User: How does a helical minibinder grip a surface of strands and loops, where nonpolar side chains lie among charges and backbone groups that need hydrogen-bond partners? The target is a carboxypeptidase regulatory-like domain-containing protein from Clostridium, possibly just one domain.

Target sequence: MSSYAEIVITPRELKLHRIINKKIVVKRKRTILIEGKILDRKSNPIDGAIIAIKKIDYNYKPYKAIDIAYAISNKHGEYAIVLEKLYNINYKIKVYEPQIKLLNQK

Starting binder: MDIEKLYKEAKTIYEQAKFYLKVMKEILKEAEEEAFEGSLKYFEKMKKVVKRFEKKIKEGLSKKELNKALSESIDEMGNANIKFNRELFKFN

Folding the sequences together gives this model.
């Protein structure tokens, strides 16, 4: 993960000024990738599991909690989610087994 | 599980997938050029799978046909989601 800013100094600016002042604003991005597998107690993959994510923002009093994302596991039980690392933000992750597994296990 | 319960589950998954498409679209709006380019095709794949799934749940499928369509759609959505997030992470 990286952040950058780009400034342009024109040839005219260089010709006209001995001191050039530019404000630089750097966009800060901090993310993490969470990957995993959803398995049952016998270590068999669970496809179609719903991974639900709630963002809990402690910058508010009382704190604010909102649902922000879902992921669905593939046939190998695999999932991936990108989250932002933000000051005073926690994430609650819940995993729900699908009822479809019952039909596929015949 | 009878066919009515299977259609209820299918509708639930469809609604969750539509919500996630909205989330993916918002992420793409804020993505830098490289992340956008890498992630866009997996957003488009997800959208195609969701549209195809919608059509199938409206067709009045048999229990076996609906179960197959659901299982296949879930796998395709899961794979598109993984690839979308991996591409997004590479450049953020």
């Amino acid at each position: 993960m990286s952040s950058y800013a780009e400034i342009v100094i024109t040839p005219r600016e260089l010709k006209l000024h001995r001191i050039i002042n530019k404000k630089i604003v750097v966009k800060r991005k901090r993310t993490i990738l969470i990957e995993g597998k959803i398995l049952d107690r016998k270590s068999n993959p669970i496809d179609g599991a719903i991974i639900a994510i709630k963002k809990i923002d402690y910058n508010y009093k009382p704190y604010k909690a909102i649902d922000i994302a879902y992921a669905i596991s593939n046939k190998h039980g695999e999932y991936a989610i990108v989250l932002e690392k933000l000051y005073n933000i926690n994430y609650k992750i819940k995993v729900y087994e699908p009822q479809i597994k019952l039909l596929n296990q015949k | 599980m009878d066919i009515e319960k299977l259609y209820k589950e299918a509708k639930t998954i469809y609604e969750q997938a539509k919500f996630y498409l909205k989330v993916m679209k918002e992420i793409l709006k804020e993505a830098e050029e490289e992340a956008f380019e890498g992630s866009l095709k997996y957003f488009e794949k997800m959208k195609k799978v969701v549209k195809r799934f919608e059509k199938k749940i409206k067709e009045g499928l048999s229990k076996k046909e609906l179960n197959k369509a659901l299982s296949e759609s879930i796998d395709e959505m899961g794979n598109a989601n993984i690839k979308f997030n991996r591409e997004l992470f590479k450049f953020n």

Advisor: It has to cover nonpolar patches while replacing the hydrogen bonds that buried groups would otherwise make with water. All structures and binding effects here are computed, so experiments might show something different. Each variant builds on the incumbent, the best design so far, and is compared with it.

User: What do N67L, S71T and F91A do?

Advisor: Binder Ser71 grazes target Asp47, while Asn67 and Phe91 lack stable contacts. The variant ranks higher and becomes the incumbent. Leu67 meets target Gln105, Thr71 brushes target Asp47 and Leu102, and binder Asn92 reaches target Lys29. Added packing may help, though no substitution is isolated.

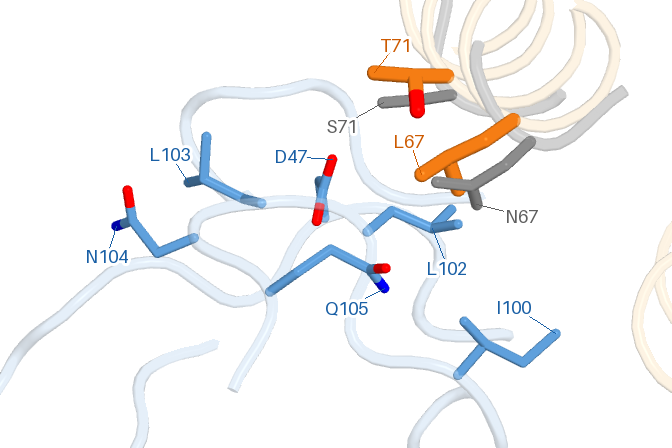
N67L and S71T, old side chains gray and new orange, near target Asp47, Leu102 and Gln105 in blue. Dashes in these pictures mark polar contacts in a single prediction; the description keeps to bonds found in a majority of the models.

User: What about F89V with N92R?

Advisor: Binder Phe89 covers target Ile32 and Leu33, and Asn92 hydrogen-bonds to target Lys29's backbone. The pair is predicted to weaken binding greatly. No reliable pose emerges; a smaller nonpolar side chain or a positive charge beside lysine could be responsible.

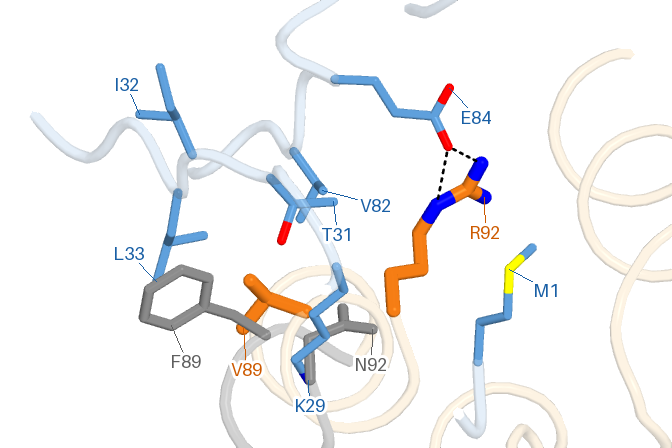
F89V and N92R with target Lys29, Ile32 and Leu33.

User: And L67K, N85Q and R86E?

Advisor: Binder Leu67 touches target Gln105, Asn85 hydrogen-bonds to the target backbone at Ala80 and Val82, and Arg86 forms a salt bridge with target Glu35. This ranks far lower. Its placement is uncertain, but glutamate could repel Glu35, and glutamine may overreach the backbone partners.

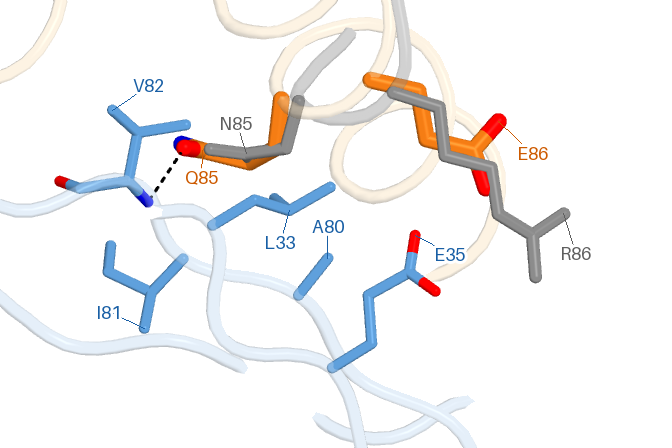
N85Q and R86E with target Glu35, Ala80 and Val82.

User: How do F53L, K63E and F89H fare?

Advisor: Only Phe89 engages the target, at Ile32 and Leu33. The ranking is essentially unchanged, so the incumbent stays. His89 keeps both contacts and hydrogen-bonds to target Thr31, suggesting that a more polar ring can serve here.

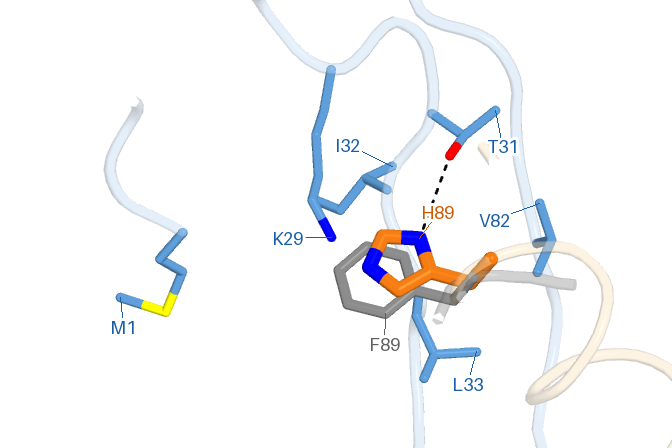
F89H with target Thr31, Ile32 and Leu33.

User: What happens with I74F, N79F and I82D?

Advisor: Binder Ile74 rests on target Gly48, Asn79 hydrogen-bonds to target Asn74, and Ile82 lies across target Glu78, Tyr79 and Ala80. Predicted binding weakens sharply, with no dependable pose. The rings may crowd the interface, and aspartate would bring negative charge near Glu78.

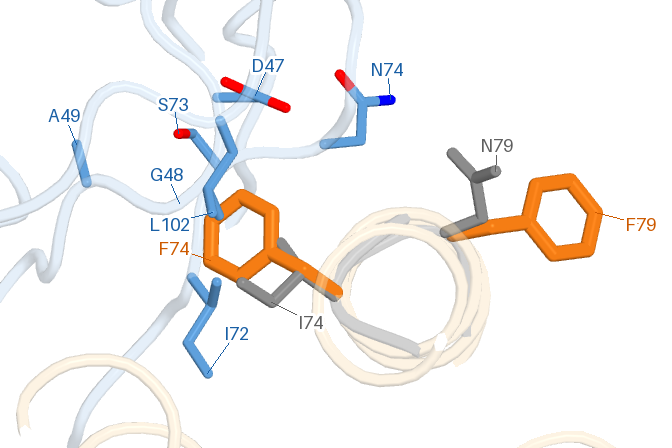
I74F and N79F, overlaid on the earlier pose, with target Gly48 and Asn74.

User: And F19I with D75E?

Advisor: Binder Phe19 leans on target Tyr70, while Asp75 contacts target Lys75 and hydrogen-bonds to its backbone. The variant ranks far lower. Without a trustworthy pose, contacts cannot explain why such conservative substitutions cost so much.

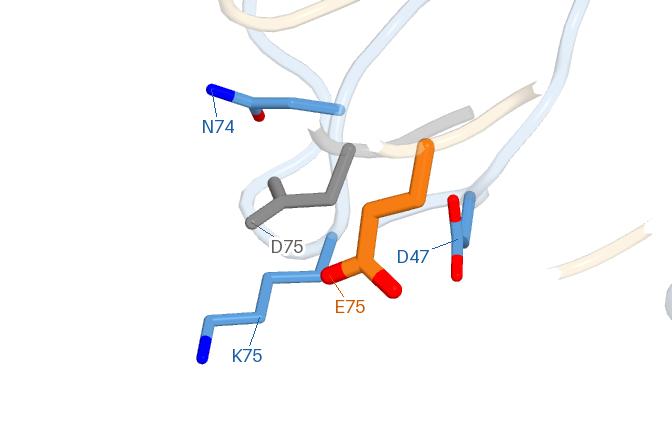
D75E with target Asn74 and Lys75.

User: What about E34D, D75I and R86L?

Advisor: Binder Glu34 has no regular partner; Asp75 and Arg86 engage target Lys75 and Glu35, respectively. These substitutions are predicted to weaken binding severely. The geometry is unresolved, but nonpolar side chains could supply neither the hydrogen bond nor the salt bridge.

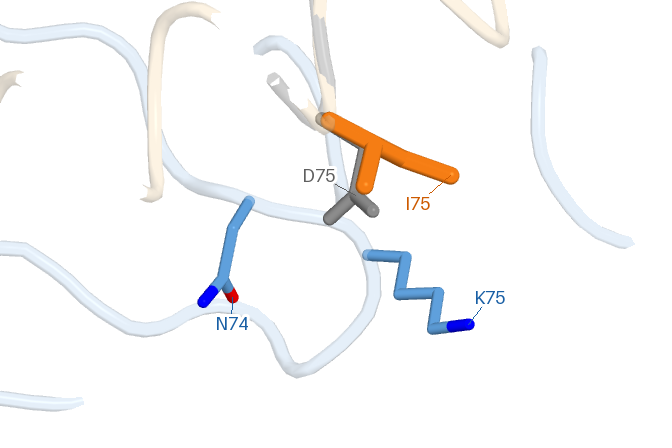
D75I, overlaid on the earlier pose, with target Asn74 and Lys75.

User: How about D75H and N81Y?

Advisor: Binder Asp75 and Asn81 hydrogen-bond to the target backbone at Lys75 and Ala80, respectively. This ranks much lower and has no convincing placement. Rings may fit poorly where short polar groups approach the backbone.

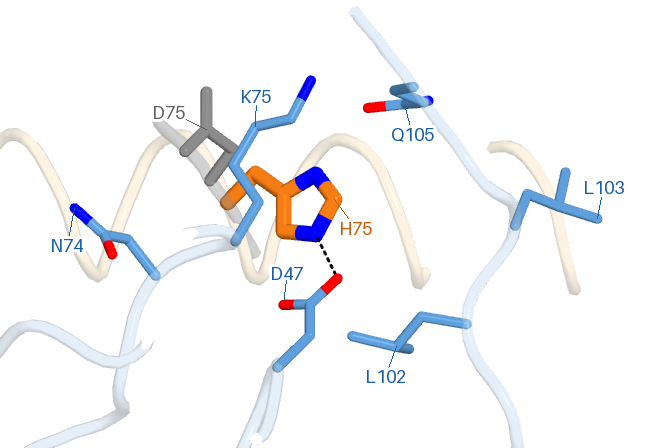
D75H with target Asp47, Asn74 and Lys75.

User: What do E9D and E34H do?

Advisor: Binder Glu9 lies against target Gln99 and Ile100, whereas Glu34 is unengaged. Predicted binding weakens. Asp9 retains only Ile100, perhaps through shorter reach. Binder Thr12 and Ile13 pick up contacts on that loop, but Ile74 loses target Gly48.

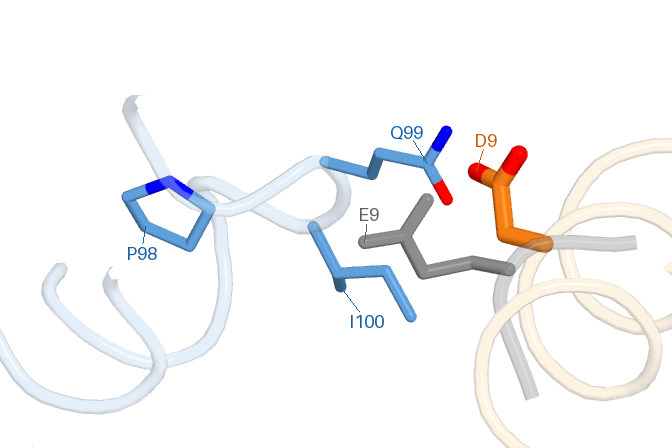
E9D with target Gln99 and Ile100.

User: And E33K, N79S and K83Q?

Advisor: Among these, only Asn79 has a steady partner, target Asn74. The variant ranks lower. Ser79 scarcely reaches Asn74, so the missing hydrogen bond is a plausible cause, although the charge changes could contribute.

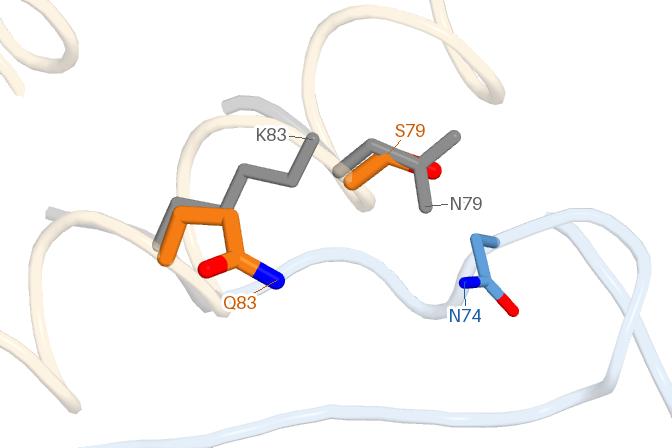
N79S and K83Q with target Asn74.

User: What about D75L, F89H and N92G?

Advisor: Binder Asp75 holds target Lys75, Phe89 covers target Ile32 and Leu33, and Asn92 meets target Lys29. The combination ranks far lower, with no reliable pose. Since His89 is tolerated in an earlier variant, suspicion falls on losing aspartate's hydrogen bond or loosening the terminus with glycine.

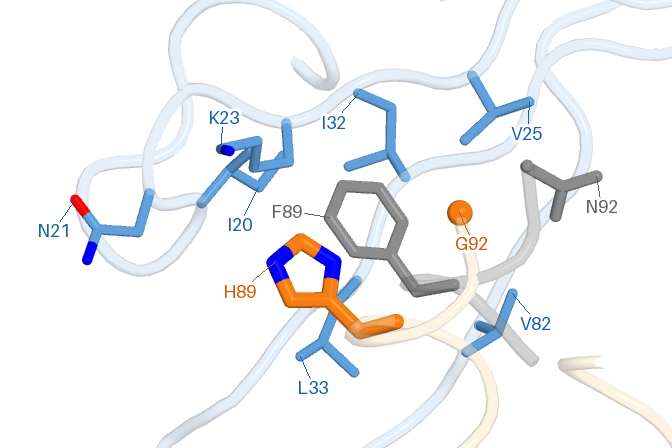
F89H and N92G with target Ile32, Leu33 and Val82.

User: How do E9Y, L67H and N85V fare?

Advisor: Binder Glu9 touches target Gln99 and Ile100, Leu67 meets target Gln105, and Asn85 bonds to the target backbone. They are predicted to weaken binding when replaced this way. In a shifted pose, Tyr9 spans target Pro98 to Ile100, and His67 also meets Ile100. Val85 still contacts target Ala80 to Val82, but its lost hydrogen bonds may explain the decline.

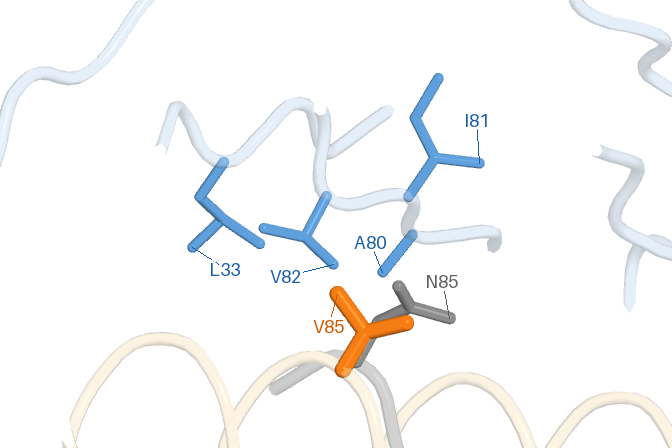
N85V with target Ala80, Ile81 and Val82.

User: And K5M, F19I and D75E?

Advisor: Binder Lys5 skims target Gln99 and Ile100; Phe19 and Asp75 contact target Tyr70 and Lys75. This ranks lower. Met5 makes no lasting contact, while Ile19 and Glu75 preserve their predecessors' interactions. Contacts explain neither the decline nor why it is milder than with F19I and D75E alone.

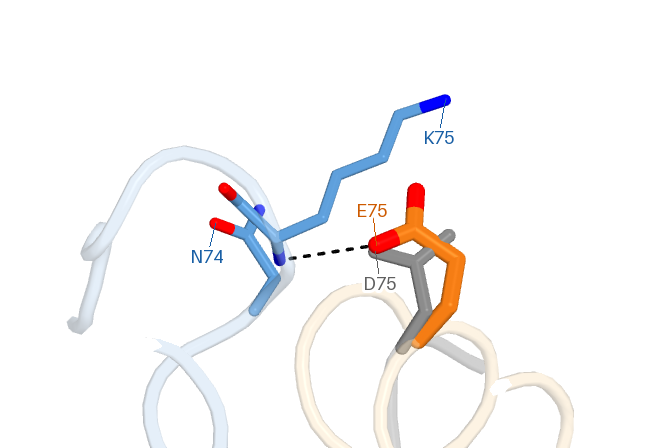
D75E beside target Asn74 and Lys75.

User: What happens with G78Q and N92F?

Advisor: Binder Gly78 lightly touches target Ile72 and Asn74, and Asn92 contacts target Lys29. Predicted binding weakens greatly, leaving the pose uncertain. Glycine may permit a close approach that glutamine obstructs, though the terminal ring could also matter.

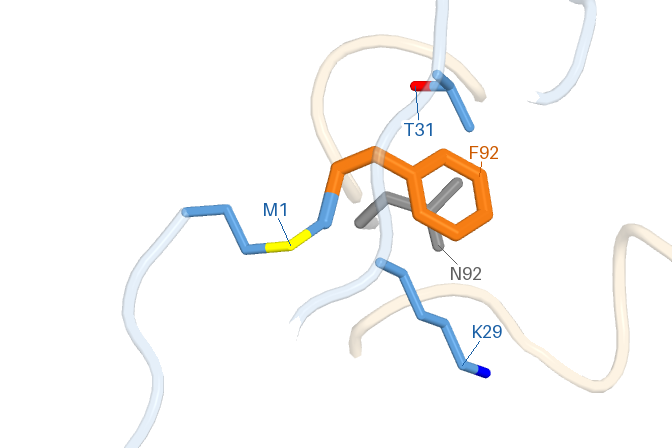
N92F with target Lys29 and Thr31.

User: How about I74R and D75T?

Advisor: Binder Ile74 sits on target Gly48, and Asp75 bonds to target Lys75's backbone. The pair ranks far lower. No clear placement emerges, but arginine may be costly to bury, and threonine may miss the hydrogen bond.

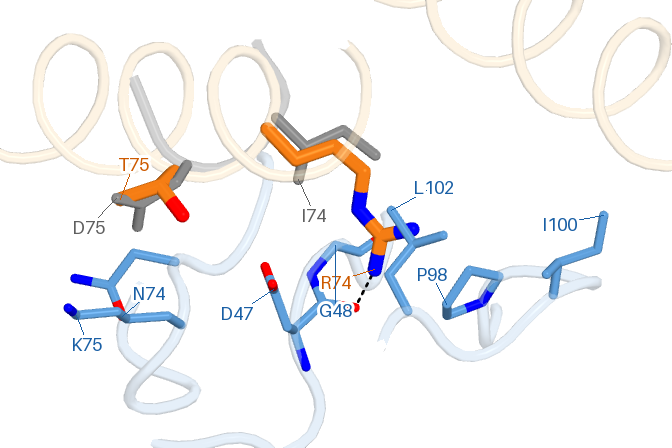
I74R and D75T with target Gly48 and Lys75.

User: And I82N, N85Y and N92D?

Advisor: Binder Ile82 and Asn85 together follow the target strand from Glu78 to Val82, while Asn92 touches target Lys29. Binding is predicted to weaken drastically, without a credible pose. Asparagine may sacrifice nonpolar packing, and tyrosine probably cannot reproduce Asn85's backbone bonds.

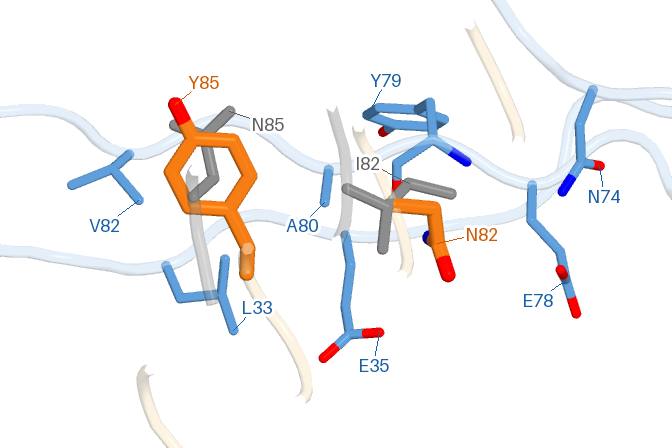
I82N and N85Y with target Glu78, Tyr79, Ala80 and Val82.

User: What about F19P and E33K?

Advisor: Binder Phe19 rests against target Tyr70, and Glu33 has no stable contact. The pair is predicted to strengthen binding greatly, making this the incumbent. Neither new residue steadily touches the target, but the pose shifts. Binder Met1 now meets Tyr70, and Glu4 forms a salt bridge with target Lys94 and contacts target Tyr96, while Asn92 leaves target Lys29.

Proline lacks a backbone amide hydrogen and disrupts helices, so it may reshape the second helix and reposition the first. E33K also appears in a lower-ranking variant, but neither substitution is tested alone.

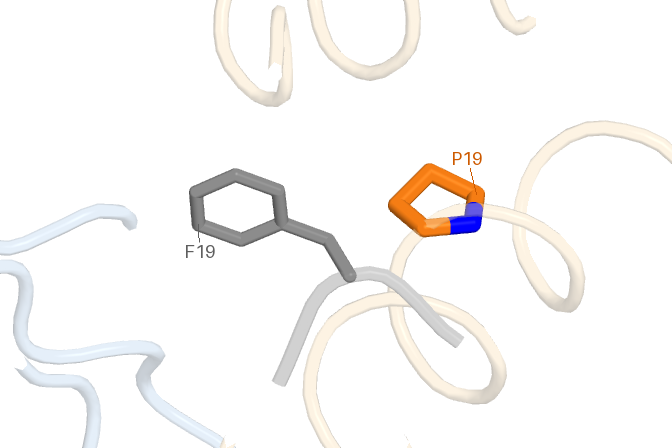
F19P, with the old binder overlaid on the new pose and no target residue near enough to draw.

User: What do Y20F and F89V do?

Advisor: Binder Tyr20 now hydrogen-bonds to target Gly48's backbone and nestles against target Ile50 and Ile72; Phe89 covers target Ile32 and Leu33. The variant ranks far lower. Phe20 keeps only Ile50 and Val89 only Leu33. Binder Glu4 loses its salt bridge, and Asn92 loses target Thr31. Removing the hydroxyl at one position and the ring at the other may loosen two separate patches.

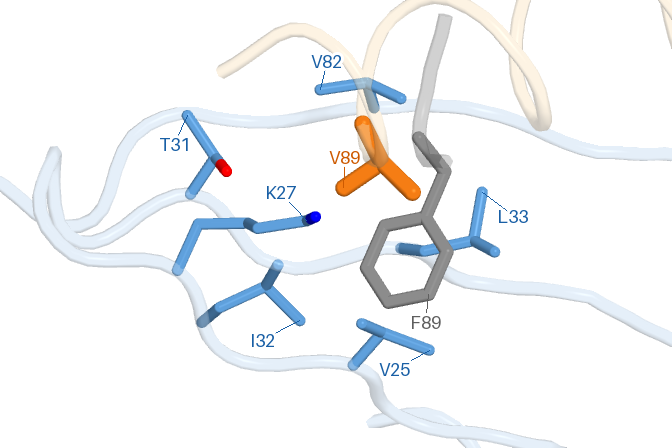
F89V with target Thr31, Ile32 and Leu33.

User: Which design is best overall, and what does this target want?

Advisor: The design carrying F19P, E33K, N67L, S71T and F91A ranks far higher than the start, with a confidently predicted interface.

Final sequence: MDIEKLYKEAKTIYEQAKPYLKVMKEILKEAEKEAFEGSLKYFEKMKKVVKRFEKKIKEGLSKKELLKALTESIDEMGNANIKFNRELFKAN

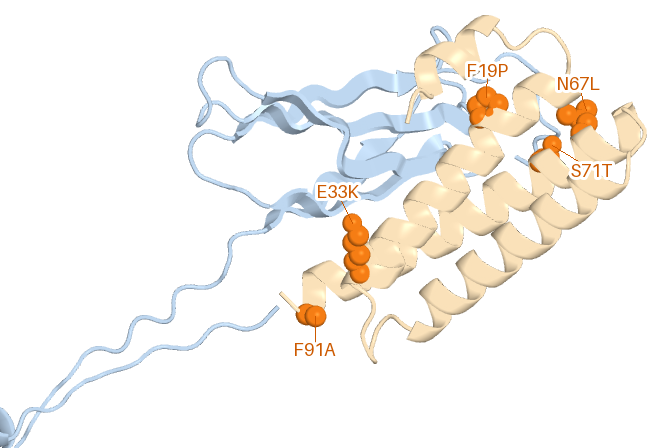
The final complex, with the target pale blue, the binder pale orange and substituted side chains as orange spheres.

The predictions favor a fourth helix that mixes precise polar contacts with nonpolar packing. Binder Asp75 and Asn85 offer short hydrogen-bonding side chains to the target backbone, Asn79 pairs with target Asn74, and Arg86 complements target Glu35. Nonpolar Ile74 and Ile82 pack among them, and a ring at binder position 89, phenylalanine or histidine, covers target Ile32 and Leu33. Binder Leu67 and Thr71 engage the target loop around Leu103.

Elsewhere, they favor binder Tyr20's ring and hydroxyl, and the arrangement accompanying Pro19 and Lys33, which brings binder Glu4 to target Lys94.

Because substitutions come in groups, the warnings are inferences: avoid replacing binder Asp75, putting polar groups at 82, adding bulk at 78, dropping the positive charge at 86, shrinking 89 to valine, or surrendering the hydrogen bonds at 20, 79 and 85.